Mutating a minibinder against a DoxX family protein

How can a small helical protein grip a surface rich in methionine? This site on a DoxX family protein combines flexible, greasy side chains with exposed backbone groups, scattered charges and a proline-rich tail. A binder must cover the nonpolar patches without leaving polar groups buried and unpaired.

Target sequence: MKDVGLLIARLIAGSLVAGHGAQKLFGWFEGPGWEKWTGMTESMMGMRPGRFWGGMQAVGEFGGGVLAALGLMNPIGPIAIVGTMLAASYKGHWGKPIWASKGGAELSVSFLATAVVVGSQSPGRYSLDSLLGVRLPRWLTAVTVLGTVALLAETVRPTLTPRLFPAPEAPEPVQPPEQ

Starting binder, 74 residues in three helices: MNIYEVIVAIIEKQYKNGKLTDEEYDNQMESAATMAIRYGKKYGNPDRDLEPDEAEALEADLLDEIEMFQNMPV

This is the structural model for those sequences.
Amino acid sequence: MKDVGLLIARLIAGSLVAGHGAQKLFGWFEGPGWEKWTGMTESMMGMRPGRFWGGMQAVGEFGGGVLAALGLMNPIGPIAIVGTMLAASYKGHWGKPIWASKGGAELSVSFLATAVVVGSQSPGRYSLDSLLGVRLPRWLTAVTVLGTVALLAETVRPTLTPRLFPAPEAPEPVQPPEQ
Amino acid sequence: MNIYEVIVAIIEKQYKNGKLTDEEYDNQMESAATMAIRYGKKYGNPDRDLEPDEAEALEADLLDEIEMFQNMPV
Repeated sequence: MKDVGLLIARLIAGSLVAGHGAQKLFGWFEGPGWEKWTGMTESMMGMRPGRFWGGMQAVGEFGGGVLAALGLMNPIGPIAIVGTMLAASYKGHWGKPIWASKGGAELSVSFLATAVVVGSQSPGRYSLDSLLGVRLPRWLTAVTVLGTVALLAETVRPTLTPRLFPAPEAPEPVQPPEQ
Repeated sequence: MNIYEVIVAIIEKQYKNGKLTDEEYDNQMESAATMAIRYGKKYGNPDRDLEPDEAEALEADLLDEIEMFQNMPV
């Protein structure tokens, strides 16, 4: 019973989060695709460079979603989902009513909760980890958690990215009126 | 107006019309040069003035991008 419930939760939540990643990476399902998504990351959320931050979000959603759905290399997938959903909640939906119909974080928080449940326990007997006998080394889990925390910390309070990738300088003066 | 000046004008218009929060306005103004580069690849010389139909197409593209972002659930 618990293993079937876990399988269903991973398949649904994982595939939907991967779908959002595919929207960003590949433009699937009428998504923005890579160029538009990374541009929006800068222009709408102020995250620079957009290729890095947008890429981390898109790859984290797609890769994390696929890994979670398959129950493979647990808990890397769920950790990535938690990180990307926290980032989306803070940078995409902060200060809005919680409801998705109001532009809020309702869906992001729901995926985050599911990922916490999935990632905090064994992947179950219907996972690829179980089928293939995969046991993730603890140091890799720790590195993934620390890396995720570091990326979220930089998202909340940028210290390194503004120094390494300063915003473009003010534009050239407006040209004189035509004669 | 060149592509950068057109983009700035569009952002200012959206803000004046109450379509952008202060934070969205600041982010877009800080990113205007990058947007000019990103959108400008199809217009060639970035310093040239855009024709009115080009400026209108650019406005449609930028407004569509803003709307797409605002409707993204994650």

All structures and outcomes here are computed predictions, untested by experiment. Each variant is built on the best design so far, called the reference, and compared with it.

1. If P73->Q were made, binding would probably be about the same. In the binder's C-terminal loop, P73 rests against target H20 and L107, and its backbone hydrogen-bonds to target H93 and S108. Glutamine keeps only the H93 bond, and binder V74 loses its backbone bond to target K24. These losses seem tolerable, or are offset by small gains elsewhere. The starting design remains the reference.

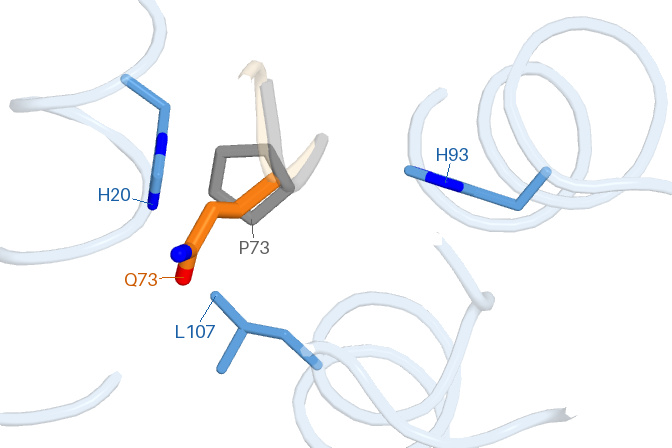
P73->Q near target H20, H93 and L107, with the old side chain gray, the new one orange and target residues blue. Only one of the repeated predictions is pictured each time, with dashes for its possible hydrogen bonds; the text follows the consensus of the predictions, so the two can differ.

2. For binding, R38->N with P73->Y is predicted to be very harmful. On helix 2, R38 lies against target G39, whereas the shorter asparagine finds no lasting partner. Tyrosine leaves target H20 and L107 for a patch that includes W37, M45, A88 and G92, and binder M72 loses its packing on target K24 and W37. The large ring may displace the loop, but either mutation could be responsible. Neither is kept.

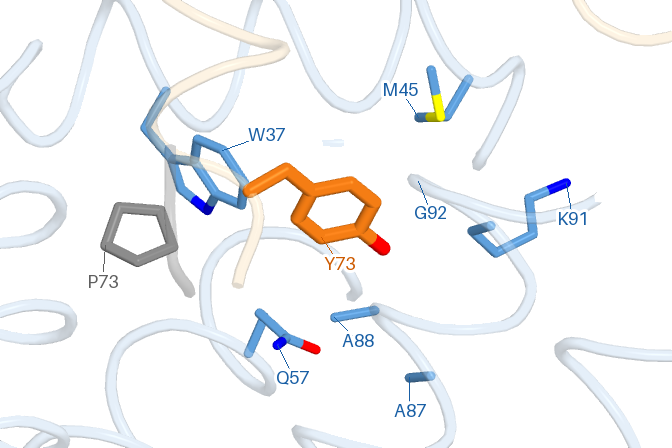
P73->Y near target W37, M45, A88 and G92, with the old binder overlaid on the new pose.

3. Carrying E5->K and P73->L, the modelled complex appears less stable than the reference. E5, on helix 1, only grazes target V174, and lysine makes no regular contact. Leucine, like tyrosine, moves from target H20 and L107 toward W37 and G92. Since glutamine also gave up the original packing, the trouble may be a bulky hydrophobic group in this new spot, although the charge reversal at position 5 could contribute. Both are discarded.

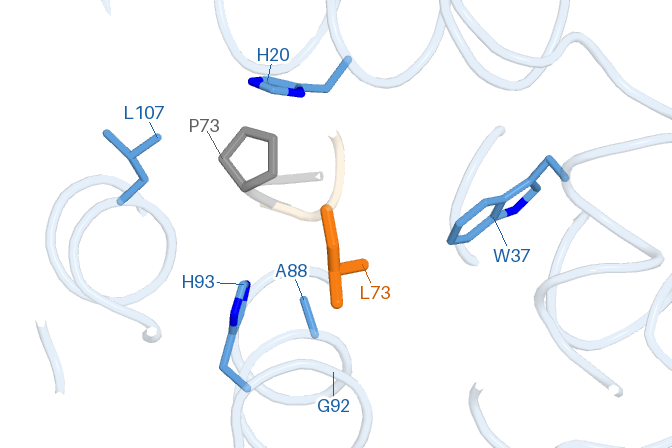
P73->L among target H20, W37, G92, H93 and L107.

4. Per the model, N2->R, E30->D and A36->S together probably boost affinity. Near the binder's N-terminus, N2 has no stable contact, but the longer arginine reaches the target's tail, hydrogen-bonding to the E172 backbone and lying against V174. On helix 2, shortening E30 to aspartate gives up a salt bridge with target R48, and position 36 stays clear of the target. The arginine is the visible gain, but no mutation is isolated. This variant becomes the reference.

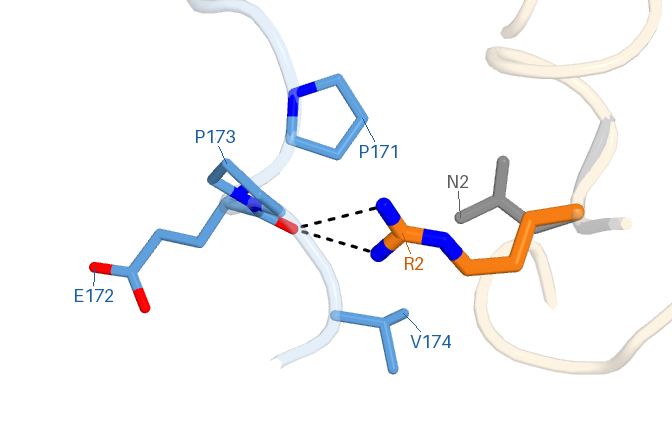
N2->R beside target P171, E172, P173 and V174, with the old binder overlaid on the new pose.

5. Binding is next evaluated for S31->V, which is predicted neither to help nor to hurt. On helix 2, S31 hydrogen-bonds to the backbone of target E42 and sits against S43. Valine has no hydroxyl for that bond, but retains S43 and adds packing on target R48. Nonpolar contact may compensate for the lost polar one. The reference keeps serine.

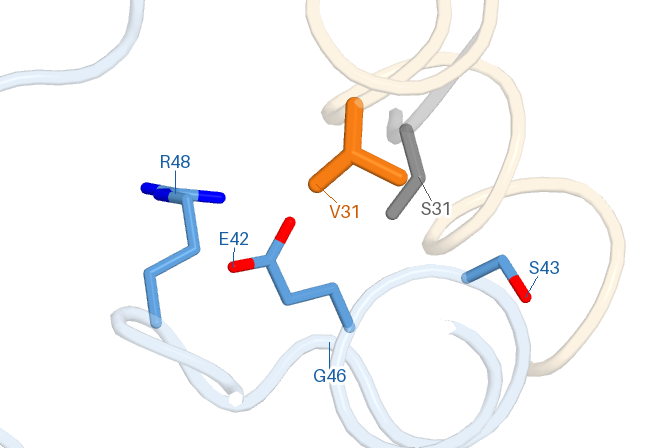
S31->V near target E42, S43, G46 and R48.

6. If A33->L were made, affinity would probably be little changed. Both side chains, on helix 2, touch P168 in the target's tail, so the extra carbons find no new partner. Elsewhere, the bond from binder R2 to target E172 and a salt bridge from binder E24 to target K96 disappear while other packing forms. Alanine seems sufficient and stays.

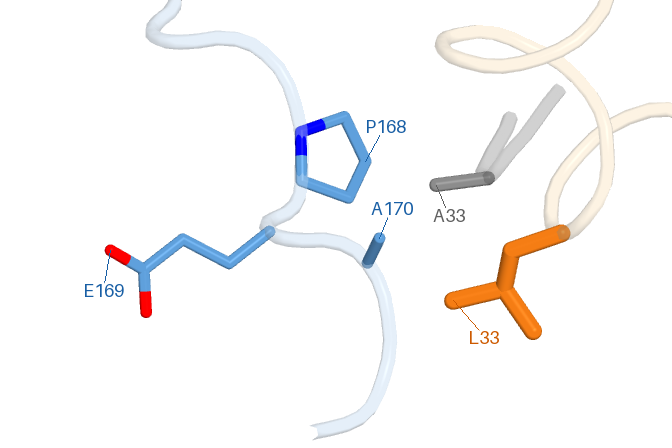
A33->L beside target P168, E169 and A170.

7. For binding, E65->Y is expected to be inconsequential. On helix 3, E65 lies across target M40 and M44 and hydrogen-bonds to S43. Tyrosine preserves all of this and adds a bond to the M40 backbone, but binder R38 loses contact with target G39 and S43. Either side chain offers carbon for the methionines and a polar tip, which may explain the tie. The mutation is not adopted.

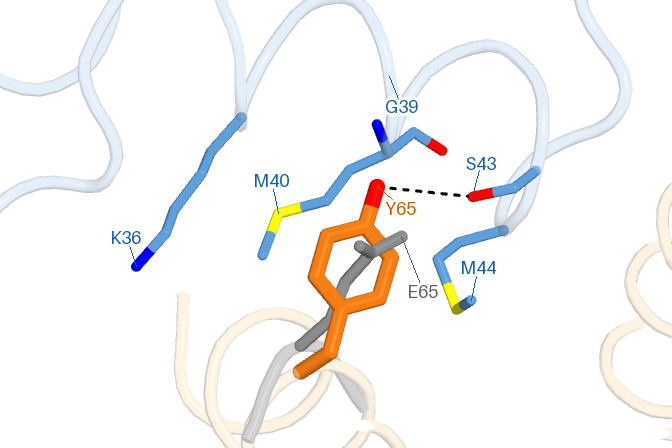
E65->Y near target M40, S43 and M44.

8. Carrying F69->K, the predicted complex looks less stable than the reference. F69 projects from helix 3 into the cluster of target M40, M44 and M45. Lysine still reaches these residues and even hydrogen-bonds to the target G92 backbone, while binder N27 and E65 lose their bonds to target M44 and S43. A flat ring probably suits methionines better than a thin chain whose charge is costly to shield from water. F69 stays.

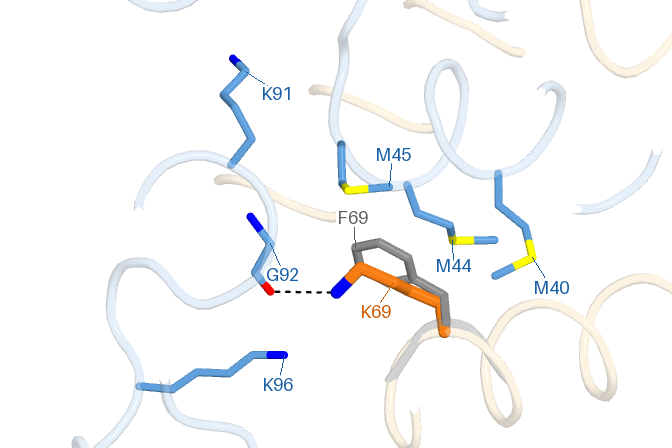
F69->K among target M40, M44, M45 and G92.

9. Per the model, N27->S probably does not alter affinity. On helix 2, N27 hydrogen-bonds to the backbone of target M44 and packs against M44 and M45. Serine preserves the bond without the packing, and binder S31 gains a bond to the target S43 backbone. A smaller polar residue apparently serves here, but the reference is unchanged.

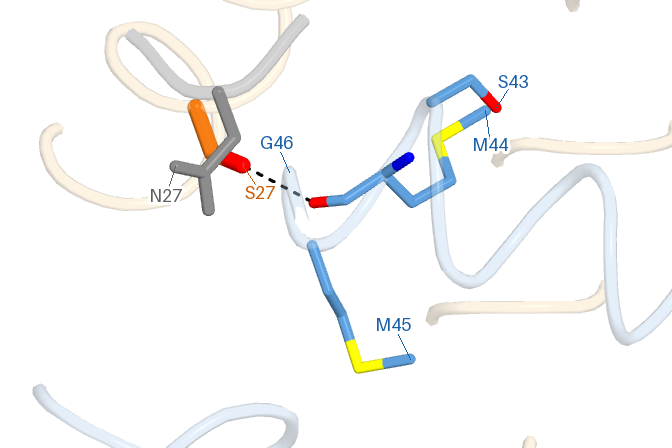
N27->S near target S43, M44, M45 and G46.

10. Evaluated together, R2->N, P46->K and A55->K leave predicted binding about where it was. The restored asparagine merely brushes target E172 and P173, giving up the arginine's hydrogen bond and its contact with V174. Binder positions 46, in a loop, and 55, on helix 3, do not engage the target before or after. Unless the lysines compensate indirectly, R2 alone is unlikely to explain the gain in variant 4. Nothing is carried forward.

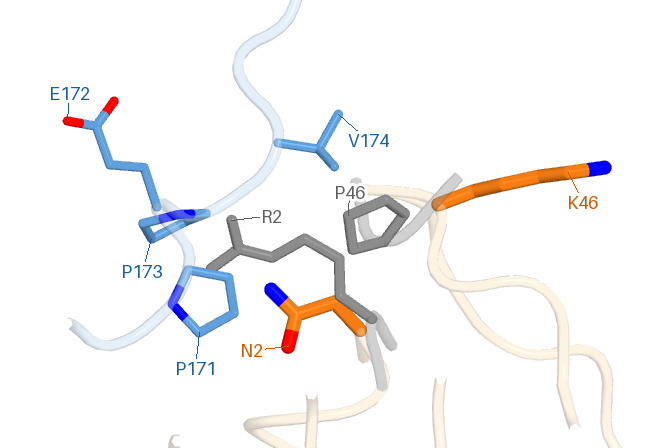
R2->N and P46->K, with target P171, E172, P173 and V174.

11. If E24->D, M35->F and R38->E were made, binding would probably be compromised. All lie on helix 2. Aspartate retains the salt bridge to target K96, and phenylalanine extends the contact at position 35 from target S43 to M44. Glutamate loses the arginine's hold on target G39 and S43, while binder F69 slips off target M40. The charge reversal near target E42 is one suspect and crowding by the new ring another. The set is dropped.

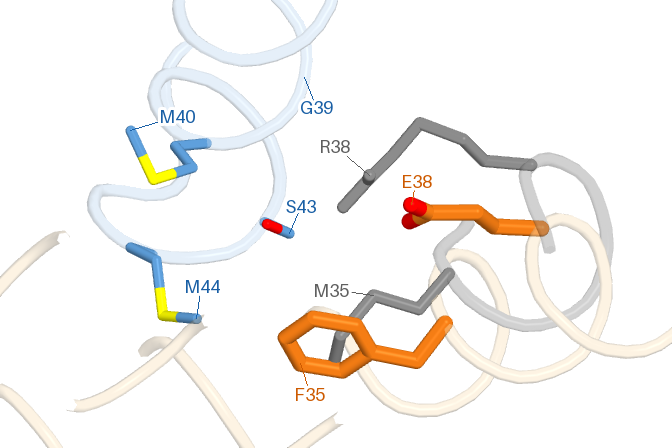
M35->F and R38->E near target G39, M40, S43 and M44.

12. For binding, the combination of N27->P, M35->L and M68->K is predicted to be harmful. Proline loses the contacts of N27 with target M44 and M45, and it lacks the backbone NH that would help hold helix 2 together. Leucine touches target S43 as methionine does. On helix 3, M68 packs against target P32 and M40, whereas lysine only skims that surface. Helix distortion and lost nonpolar contact are both plausible causes. The reference stands.

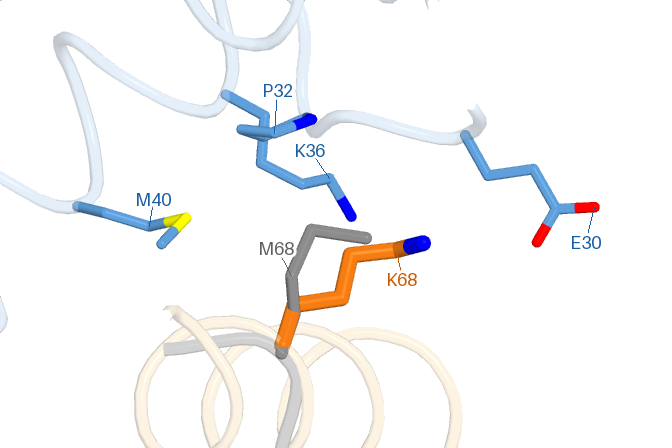
M68->K near target E30, P32, K36 and M40.

13. Carrying S31->Q, the modelled complex appears more stable than the reference. Glutamine gives up the serine's bond to the target E42 backbone, but keeps S43, reaches G46 and hydrogen-bonds to R48. Its long, neutral amide can accept a bond from arginine, which valine cannot, and this may explain the gain. The improvement comes even though binder N27 loses its bond to target M44. This variant is the new reference.

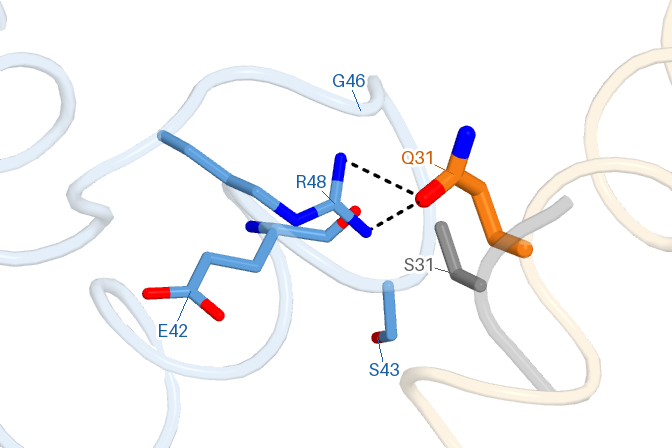
S31->Q near target E42, S43, G46 and R48.

14. Per the model, E5->D with T34->S probably leaves affinity unchanged. Either acid at position 5 only grazes target V174. On helix 2, T34 packs against target E42 and hydrogen-bonds to R48; serine instead bonds to E42 and touches P168. With Q31 present, this looks like an even exchange of partners, and neither mutation is retained.

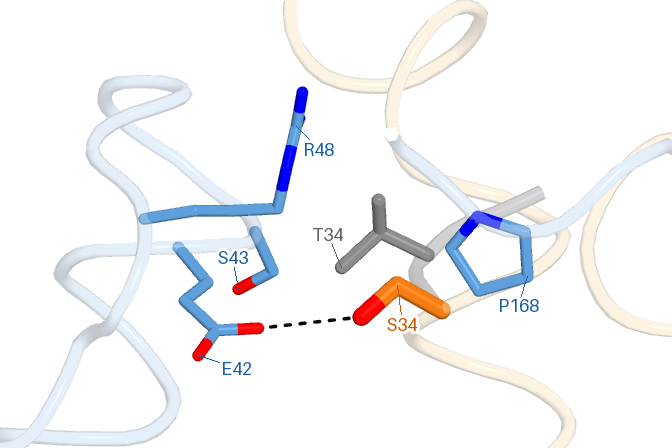
T34->S among target E42, S43, R48 and P168.

15. Binding is evaluated for E24->W with R38->L, and the pair is predicted to make little difference. Tryptophan replaces the salt bridge to target K96 with packing on K96 and G92 and a hydrogen bond to the W94 backbone. Leucine loses target G39 and the bond to S43, yet still rests against S43, unlike asparagine or glutamate at this position. Packing may be standing in for polar contacts at both sites. The reference does not change.

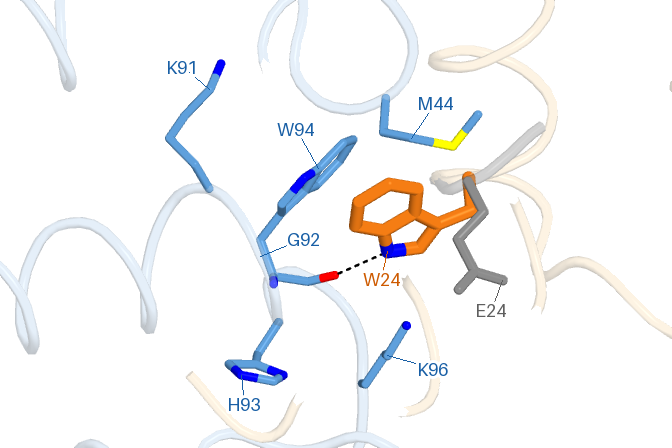
E24->W near target M44, G92, W94 and K96.

16. If Q31->S and T34->S were made, binding would probably be improved. S31 leaves target G46 and R48 and regains the bond to the E42 backbone. S34, about a helical turn away, hydrogen-bonds to both target E42 and R48 and touches P168, while binder N27 recovers its bond to target M44. T34->S brought no gain in variant 14, beside Q31, so the serines may work together, with R48 now free to pair with S34. Both enter the reference.

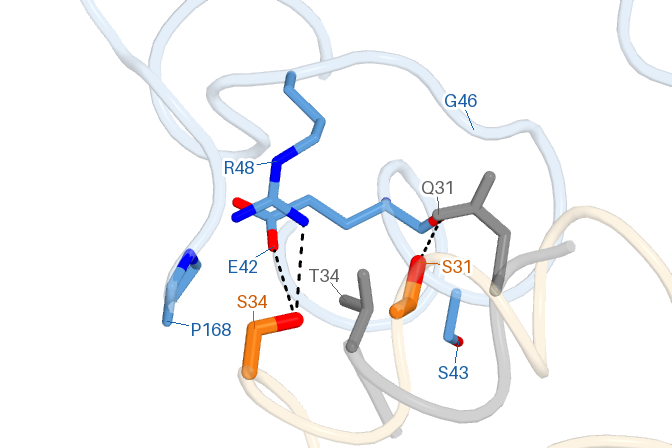
Q31->S and T34->S near target E42, S43, G46, R48 and P168.

17. For binding, I11->V with Y39->F is expected to be of little consequence. The first removes a methylene group from helix 1 and the second a hydroxyl from helix 2. Neither position makes sustained contact with the target before or after, which fits the outcome. They are not carried forward.

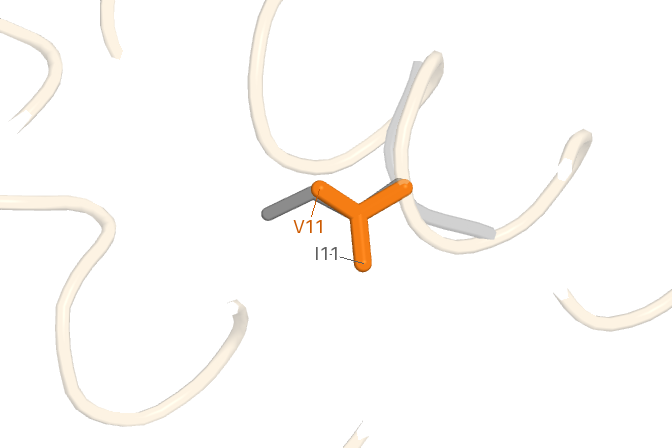
I11->V, with no target residue close enough to be drawn.

18. Carrying N27->T, S31->H and R38->T, the predicted complex appears far less stable than the reference. T27 touches target M45 but loses the M44 backbone bond. H31 leaves target E42 and S43 for G46 and R48, T38 loses target G39, and the backbone bond between binder Q28 and target S43 disappears. Earlier variants tolerate individual losses like these, so their coincidence along helix 2 may be the problem, compounded by threonine's modest helix propensity. The variant is rejected.

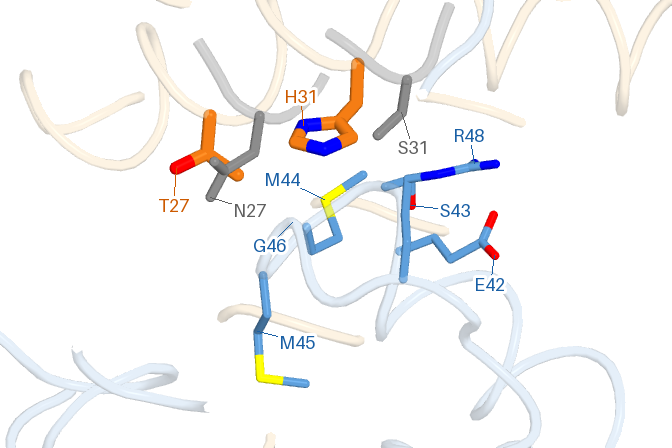
N27->T and S31->H near target E42, S43, M44, M45, G46 and R48.

The best design is variant 16, which carries N2->R, E30->D, T34->S and A36->S relative to the start. It is predicted to bind far better than the starting binder, and its interface is modelled with confidence.

Final sequence: MRIYEVIVAIIEKQYKNGKLTDEEYDNQMDSAASMSIRYGKKYGNPDRDLEPDEAEALEADLLDEIEMFQNMPV

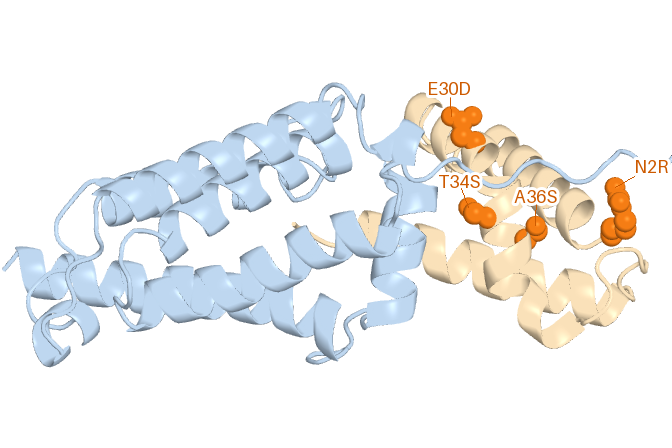
The whole final complex, with the target pale blue, the binder pale orange and side chains that differ from the start shown as orange spheres.

The predictions favor a binder that covers the target's methionines with helix 3 and pairs with the adjoining polar groups through helix 2. Position 69 prefers phenylalanine to lysine against target M40, M44 and M45, with I66 and M68 packing nearby, and position 65 accepts glutamate or tyrosine. On helix 2, the favored arrangement is asparagine or serine at 27, facing the target M44 backbone, and serines at 31 and 34, facing target E42 and R48. Glutamine at 31 is a lesser alternative alongside T34.

At the edges, the models accept arginine or leucine at 38 and show no advantage in enlarging A33 or strong dependence on R2. The C-terminal M72, P73 and V74 contact target W37, H20, L107 and F111, although the roles of M72 and V74 are untested by mutation. The predictions argue most directly against lysine at 69. They also suggest avoiding proline or threonine at 27, histidine at 31, short polar or acidic residues at 38, lysine at 68 and bulky hydrophobic residues at 73, though each of these appears only alongside other mutations.